Scientist: How does a small helical binder grip a surface where acidic side chains are interspersed with nonpolar ones? That is the problem at this mostly helical site on a zinc finger CGNR domain-containing protein from Actinomycetes.

The target sequence is MGAVRTSGWPALVGGSACLDFANTVGPRRPPPGEQGRDYVADYRQLVRWAVWAGVLTTGQATALETAAADDPVAADMVLADARGLREAVYRAFSTAADGDRVPAPALDVIREAYLQTLRQASLGAVSGGLDWCWPDRGPLDQVVWPIARSAVDLAVSERLARVRRCPGDDGHCGWLFLDLSKSGTRRWCSMRSCGSRVKSRRQVARVRAAREGIK

The starting minibinder is MSEAEEFREFQKIKDELRKLIRDAYKRWKRASDDGDDDDAAAAAADVDLFLSLYRAAPELFREKQFNPN

Structure prediction before any mutation:
Amino acid sequence: MGAVRTSGWPALVGGSACLDFANTVGPRRPPPGEQGRDYVADYRQLVRWAVWAGVLTTGQATALETAAADDPVAADMVLADARGLREAVYRAFSTAADGDRVPAPALDVIREAYLQTLRQASLGAVSGGLDWCWPDRGPLDQVVWPIARSAVDLAVSERLARVRRCPGDDGHCGWLFLDLSKSGTRRWCSMRSCGSRVKSRRQVARVRAAREGIK
Amino acid sequence: MSEAEEFREFQKIKDELRKLIRDAYKRWKRASDDGDDDDAAAAAADVDLFLSLYRAAPELFREKQFNPN
């Protein structure tokens, strides 16, 4: 499993907000009979994760938590949609990392989320021209906006070819990351966690085999 | 039906579920404010049912793609 920081949140090893969001379930490929932990099980956790990930300010998060308390059923629907987007992102980019054809239903979910995000934006004057401008305060789904943007930006970029799925120490991690290393040979989501655990497990197995005479 | 038409139908189903959820929650709030315990329980059950269908809708859409019958 990828690293969990002292904050209790998954480490931001994805290299993109949408991949960091996909990594809010871990391990992604648990052994039979086990389940990955879901770090985004309610709307409050979603918003607080977004602050951790740097895609919301604390002021925005406070406003959204207040709005969610006023309309908890709407917040639950946004959470369900956000978790659906998370699974579509995971499916799309894990399939791309395998070199396989990305399933159209996953792309449709990503596209629809992006369209909803754009409905909240306007074209506005910025330094050097025009750009999409999102309001500082939005409805309950504001938390989804930067994630949906990240997913489409990644999907249509040359960086898509650098998306990898972490094997972990025993095939169970499954987290997604962008390999932005110069060599393009990064194999684990984090050397400090999954990479280190593989090396430790191999050393223990060698010592055990030598003691028992097992080949 | 084309894949685009199936996705649009899926989105229409989600829109209908959103309406049902909003209406059930309004009924729950009114019944709770009025002290109508039976009506509040019935409305809460509707909220729970429709939210469970809303959460399941993406999986049911995927399942239809593999088992169209």

Colleague: Burying nonpolar surface generally helps, but burying a charge without a partner is costly. All structures and binding effects here are model predictions, not experimental findings. Residues numbered up to 69 are the binder's, and those we name from 70 onward are the target's.

Scientist: With the start as our reference, what do Y54V and R55M do in helix 2?

Colleague: The predicted effect is negative, and the variant has no reliable placement. In the reference, Y54 lies against M77, A80 and D81 and hydrogen-bonds to D81, while R55 only grazes A80. Valine lacks tyrosine's reach and hydroxyl, a likely cost, though the changes aren't separated.

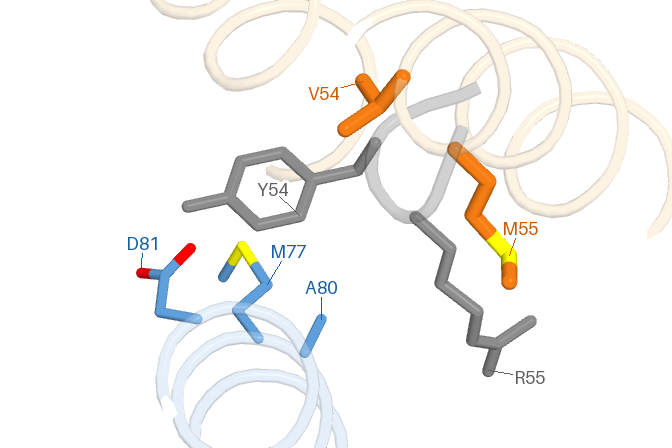
Y54V and R55M laid onto the earlier pose near M77, A80 and D81, with old side chains gray, new ones orange and target residues blue. In every panel, a dashed line is a polar contact in that particular model; a bond that most other predictions lack is treated as absent in the text.

Scientist: What about Q11L, in helix 1?

Colleague: Strongly positive in the predictions, so this becomes the reference. Glutamine hardly reaches E112, whereas leucine rests against it. Glutamate has a nonpolar stem beneath its charged tip, which leucine may cover.

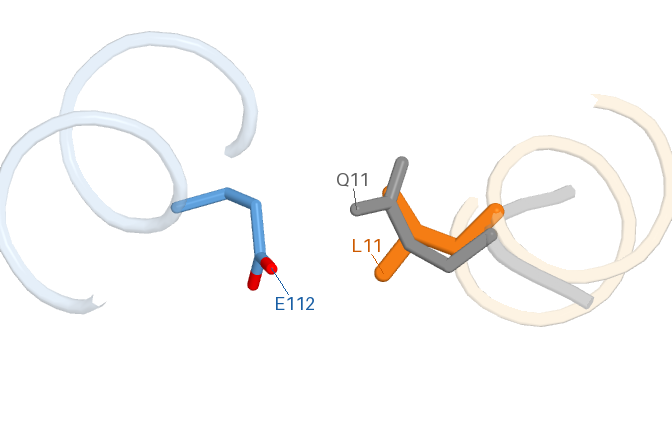
Q11L beside E112.

Scientist: Suppose we combine L11Q, I21V, R62Y and Q65Y?

Colleague: The predicted effect is neutral, and the reference stays. Position 11 loosens from E112, and V21 in helix 1 keeps M77 but loses V73. In helix 2, Y65 contacts P105 as glutamine did. R62 merely brushed E87, but Y62 meets G84, E87 and V109 and hydrogen-bonds to the G84 backbone, perhaps offsetting the lost leucine.

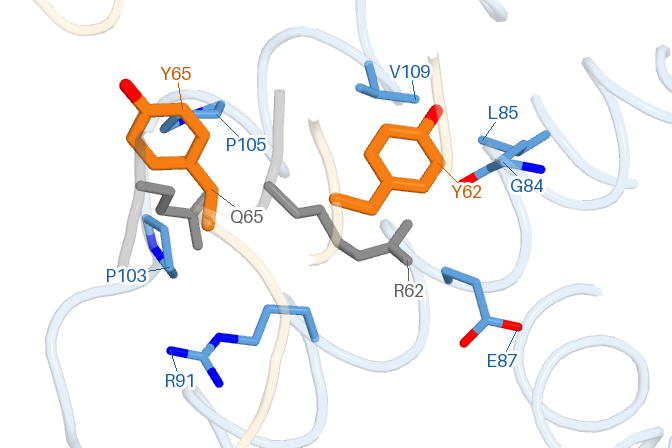
R62Y and Q65Y near G84, E87, P105 and V109.

Scientist: And L11I, R22S, Y54D and F61I together?

Colleague: A large negative effect is predicted, with no dependable pose. The changes disturb L11 on E112, the salt bridge from R22 in helix 1 to D71, and F61 in helix 2 on P105. Aspartate at 54 could also repel D81, but no single culprit is established.

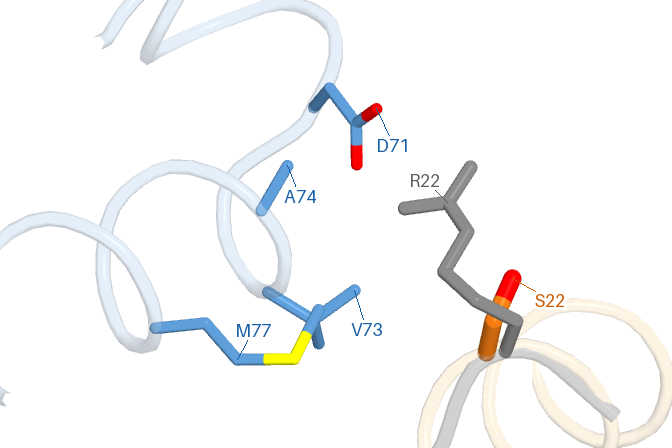
R22S laid onto the earlier pose near D71, V73 and M77.

Scientist: How does F7H fare, in helix 1?

Colleague: Its predicted effect is strongly negative. F7 covers D108, V109 and E112, and with histidine the binder has no convincing placement. A smaller, more polar ring probably covers the valine and the acidic residues' stems less well.

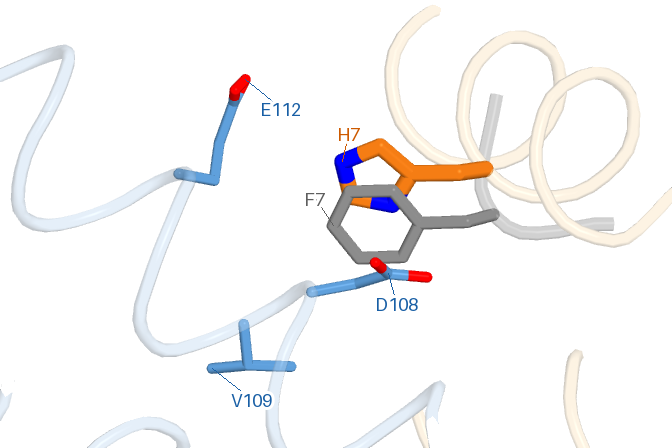
F7H beside D108, V109 and E112.

Scientist: What happens with just L11Q and Q65Y?

Colleague: The predicted effect is very negative. The E112 packing fades again, while position 65 stays on P105. E3 gains P105 and Y25 loses P72, but both shifts also occur in the neutral variant containing these changes. The comparison suggests that I21V, R62Y or both compensate there.

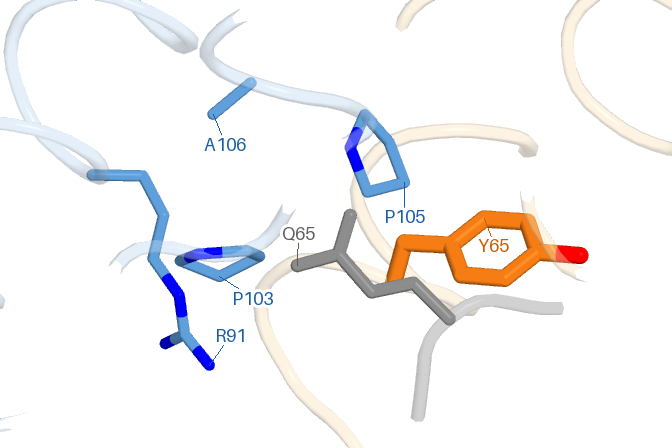
Q65Y near R91, P103, P105 and A106.

Scientist: What does F61Y do?

Colleague: It is predicted to be neutral, so we keep phenylalanine. F61 leans on P105, while tyrosine makes no lasting contact. That contact may matter little in this reference.

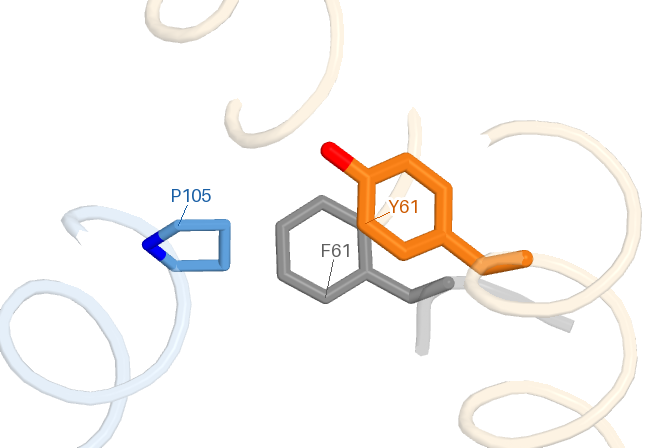
F61Y near P105.

Scientist: How about R18H with Y54L?

Colleague: The predictions show a large negative effect and no trustworthy pose. R18 in helix 1 lies along M77, and histidine is shorter. Leucine at 54 cannot hydrogen-bond to D81. Either loss could be responsible.

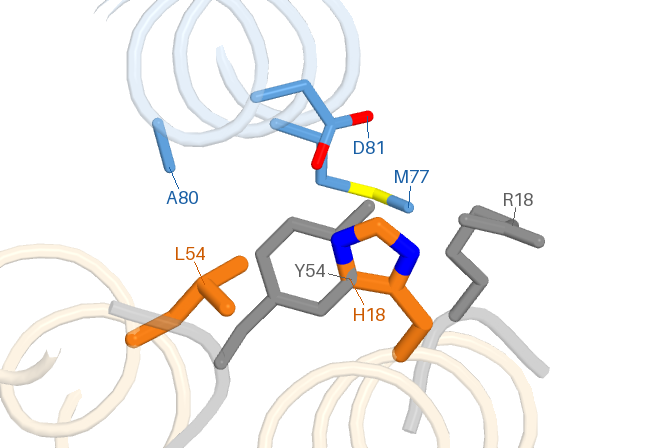
Y54L and R18H near M77, A80 and D81.

Scientist: Take F7I, Y25K, R55D and Q65A. What follows?

Colleague: The predicted effect is heavily negative, leaving the placement uncertain. Gone are the F7 ring, the Y25 ring that lies on P72 and V73 from helix 1, and Q65's reach toward P105. D55 would also put an acid near D76. Their separate costs are unknown.

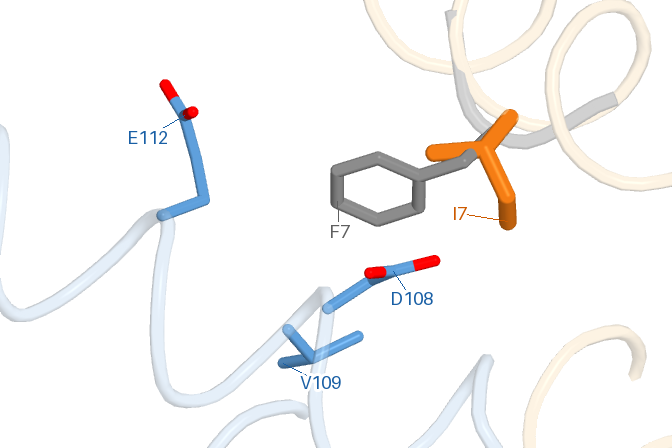
F7I laid onto the earlier pose beside D108, V109 and E112.

Scientist: And P58N with R62I, both in helix 2?

Colleague: Here the predicted effect is strongly positive, giving a new reference. P58 had no stable contact, but asparagine hydrogen-bonds to D81. Where R62 only skimmed E87, isoleucine nestles against E87 and A88, and its backbone hydrogen-bonds to R91. F61 also gains V109. Removing a helical proline and a positive charge near R91 may both help, but the credit belongs to the pair.

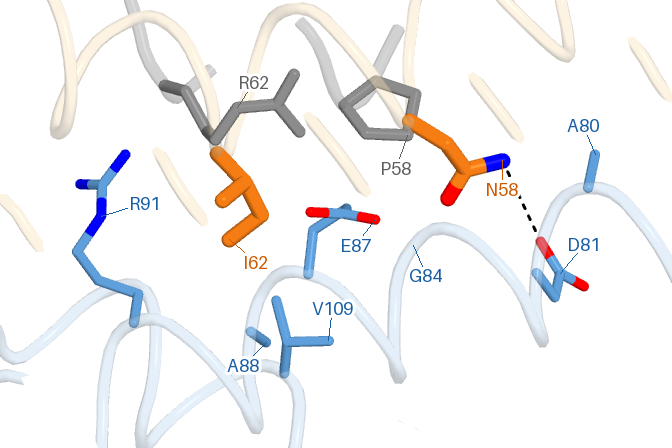
R62I and P58N near D81, E87, A88 and R91.

Scientist: What comes of F7R and E63D?

Colleague: A strongly negative predicted effect. R7 forms a salt bridge with D108, but gives up V109 and E112 and approaches the like charge of R111. In helix 2, position 63 loses its faint touch on R91. F66 gains P103, while N58 loses its bond to D81. A salt bridge seems a poor substitute for the ring, though E63D may contribute.

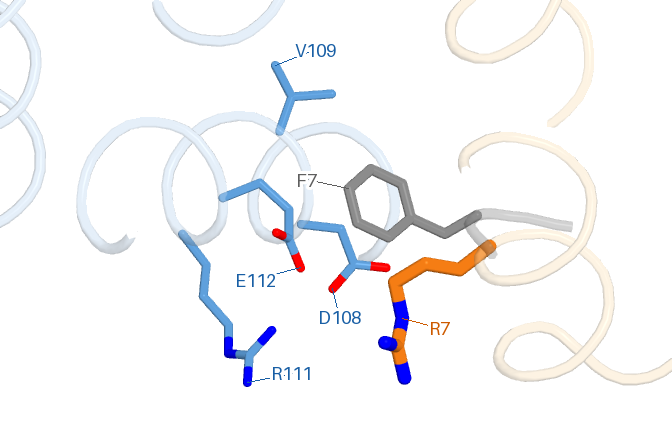
F7R among D108, V109, R111 and E112.

Scientist: What if we make I62E and F66Q?

Colleague: That comes out negative in the predictions. E62 keeps E87 but loses A88 and the backbone bond to R91, and it puts one acid beside another. Q66, late in helix 2, contacts R91 as phenylalanine did. The contacts point to position 62 without isolating it.

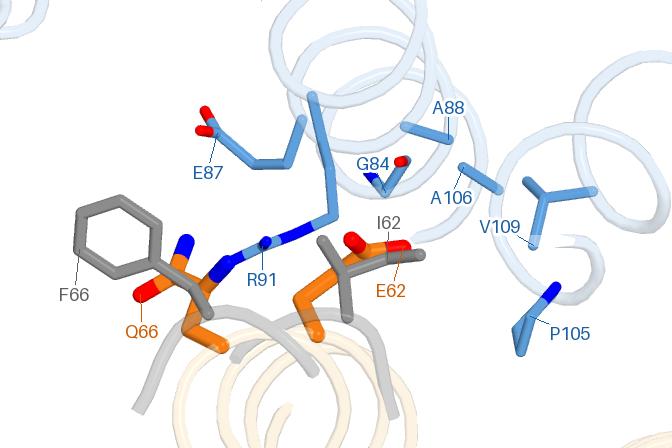
I62E and F66Q near E87, A88 and R91.

Scientist: Now L11M, R22D, N58D and E59K?

Colleague: The predicted effect is markedly negative, and no pose is reliable. R22's salt bridge to D71 and N58's hydrogen bond to D81 would each become an acid facing an acid, plausibly causing repulsion. L11M also alters the side chain on E112, while position 59 in helix 2 had no regular contact.

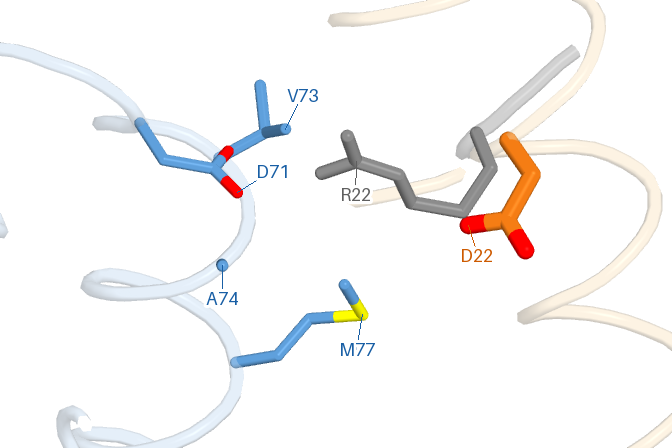
R22D laid onto the earlier pose near D71, V73 and M77.

Scientist: How do F7R, E59S, I62H and E63K do?

Colleague: Their predicted effect is strongly negative, again without a credible placement. F7 and I62 both lose their nonpolar side chains, and K63 could repel R91. E59 has no contact to lose. Blame can't be apportioned.

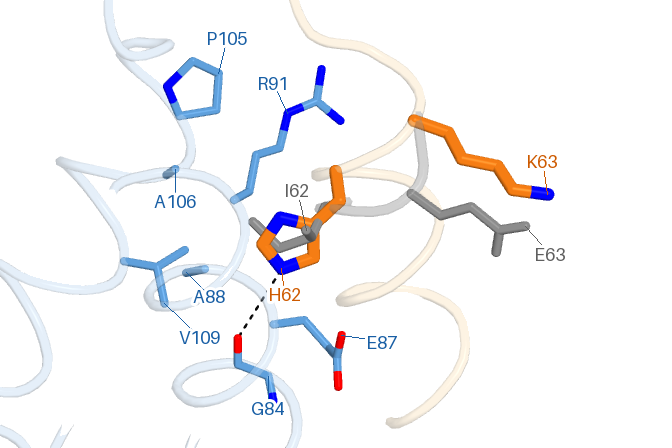
I62H and E63K near E87, A88 and R91.

Scientist: What about S2T, K29R, Q65H and F66L?

Colleague: The predicted effect is positive, and this becomes the reference. Position 2, in a loop, stays off the target, R29 in helix 1 just reaches D70, and H65 keeps P105. L66 trades phenylalanine's R91 contact for E87, A88, P105 and A106, a largely nonpolar patch that may suit leucine. Elsewhere, V47 gains V73, N58 gains A80 and R55 forms a salt bridge with D76, while Y25 loses P72 and I62 loses A88. No change is isolated.

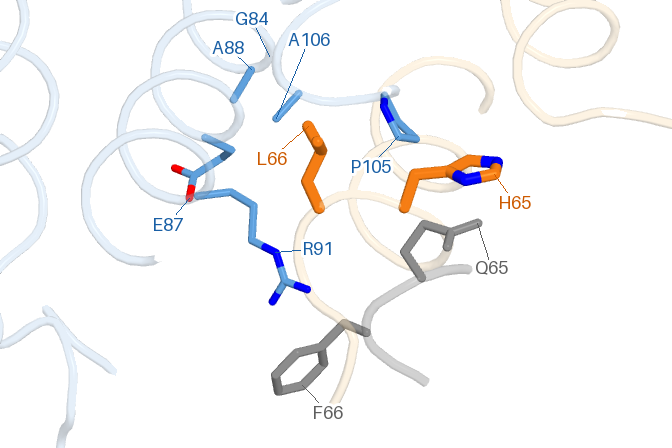
F66L and Q65H near E87, A88, P105 and A106, with the old binder laid onto the new pose.

Scientist: And A24S with K26R, in helix 1?

Colleague: The predicted effect is neutral, leaving the reference in place. Neither position engages the target before or after.

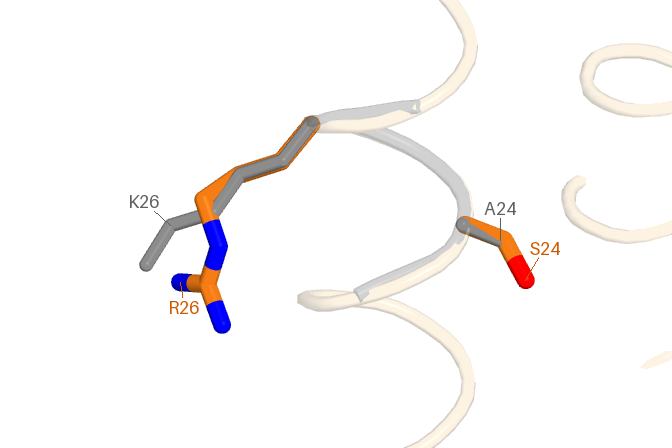
A24S and K26R, with no target residue close enough to draw.

Scientist: What do I21R and V47I bring?

Colleague: A large negative effect is predicted. R21 keeps isoleucine's M77 contact and adds V73 and a salt bridge to D71. I47 in helix 2 stays on V73, which L51 gains and Y25 loses. The contacts don't readily explain this, though crowding around V73 or partial burial of arginine's charge is possible.

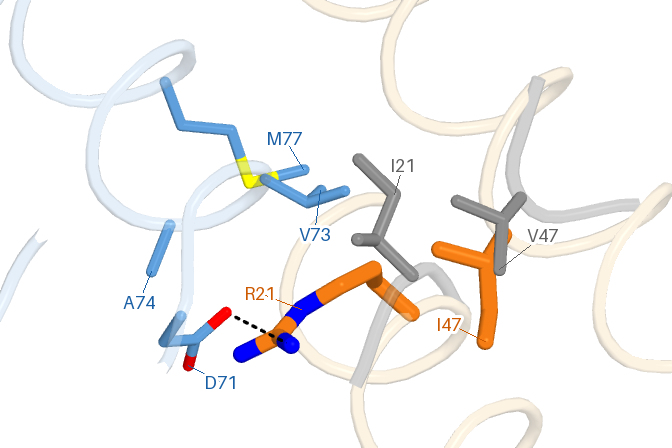
I21R and V47I near D71, V73 and M77.

Scientist: What does S52G do in helix 2?

Colleague: Its predicted effect is neutral, so serine stays. Neither residue holds a target contact, and the helix apparently tolerates glycine here.

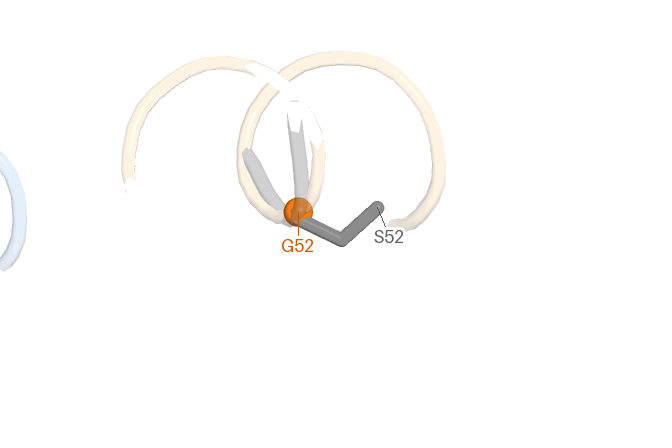
S52G, with no target residue near enough to show.

Scientist: Which design comes out best overall?

Colleague: The one carrying S2T, Q11L, K29R, P58N, R62I, Q65H and F66L. It is predicted to be far better than the start, with a confidently modelled interface.

Its sequence is MTEAEEFREFLKIKDELRKLIRDAYKRWRRASDDGDDDDAAAAAADVDLFLSLYRAANELFIEKHLNPN

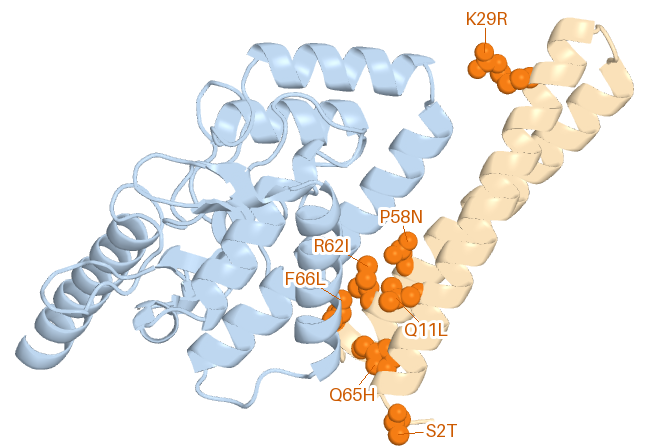
The final complex, with the target pale blue, the binder pale orange and side chains that differ from the start as orange spheres.

Scientist: So what does this target want from a binder?

Colleague: The predictions favor nonpolar cover, even beside acidic residues. The clearest evidence is for phenylalanine at 7, over D108, V109 and E112, and leucine at 11, against E112.

Evidence elsewhere comes mostly from combined changes or modelled contacts. Around D81, the predictions favor partners that can donate hydrogen bonds: Y54, N58 and the salt-bridging K14. R55 pairs with D76, while R18, I21, Y25 and V47 cover M77 and V73. Uncharged packing side chains suit 62 and 66, as with I62 on G84 and E87 and L66 between A88 and P105.

They disfavor polar replacements for F7, variants that replace Y54, and variants that set acids opposite the target's acids. Both variants in which an introduced arginine forms a salt bridge at a nonpolar position fare badly, so an extra charge pair is no assurance of better predicted binding.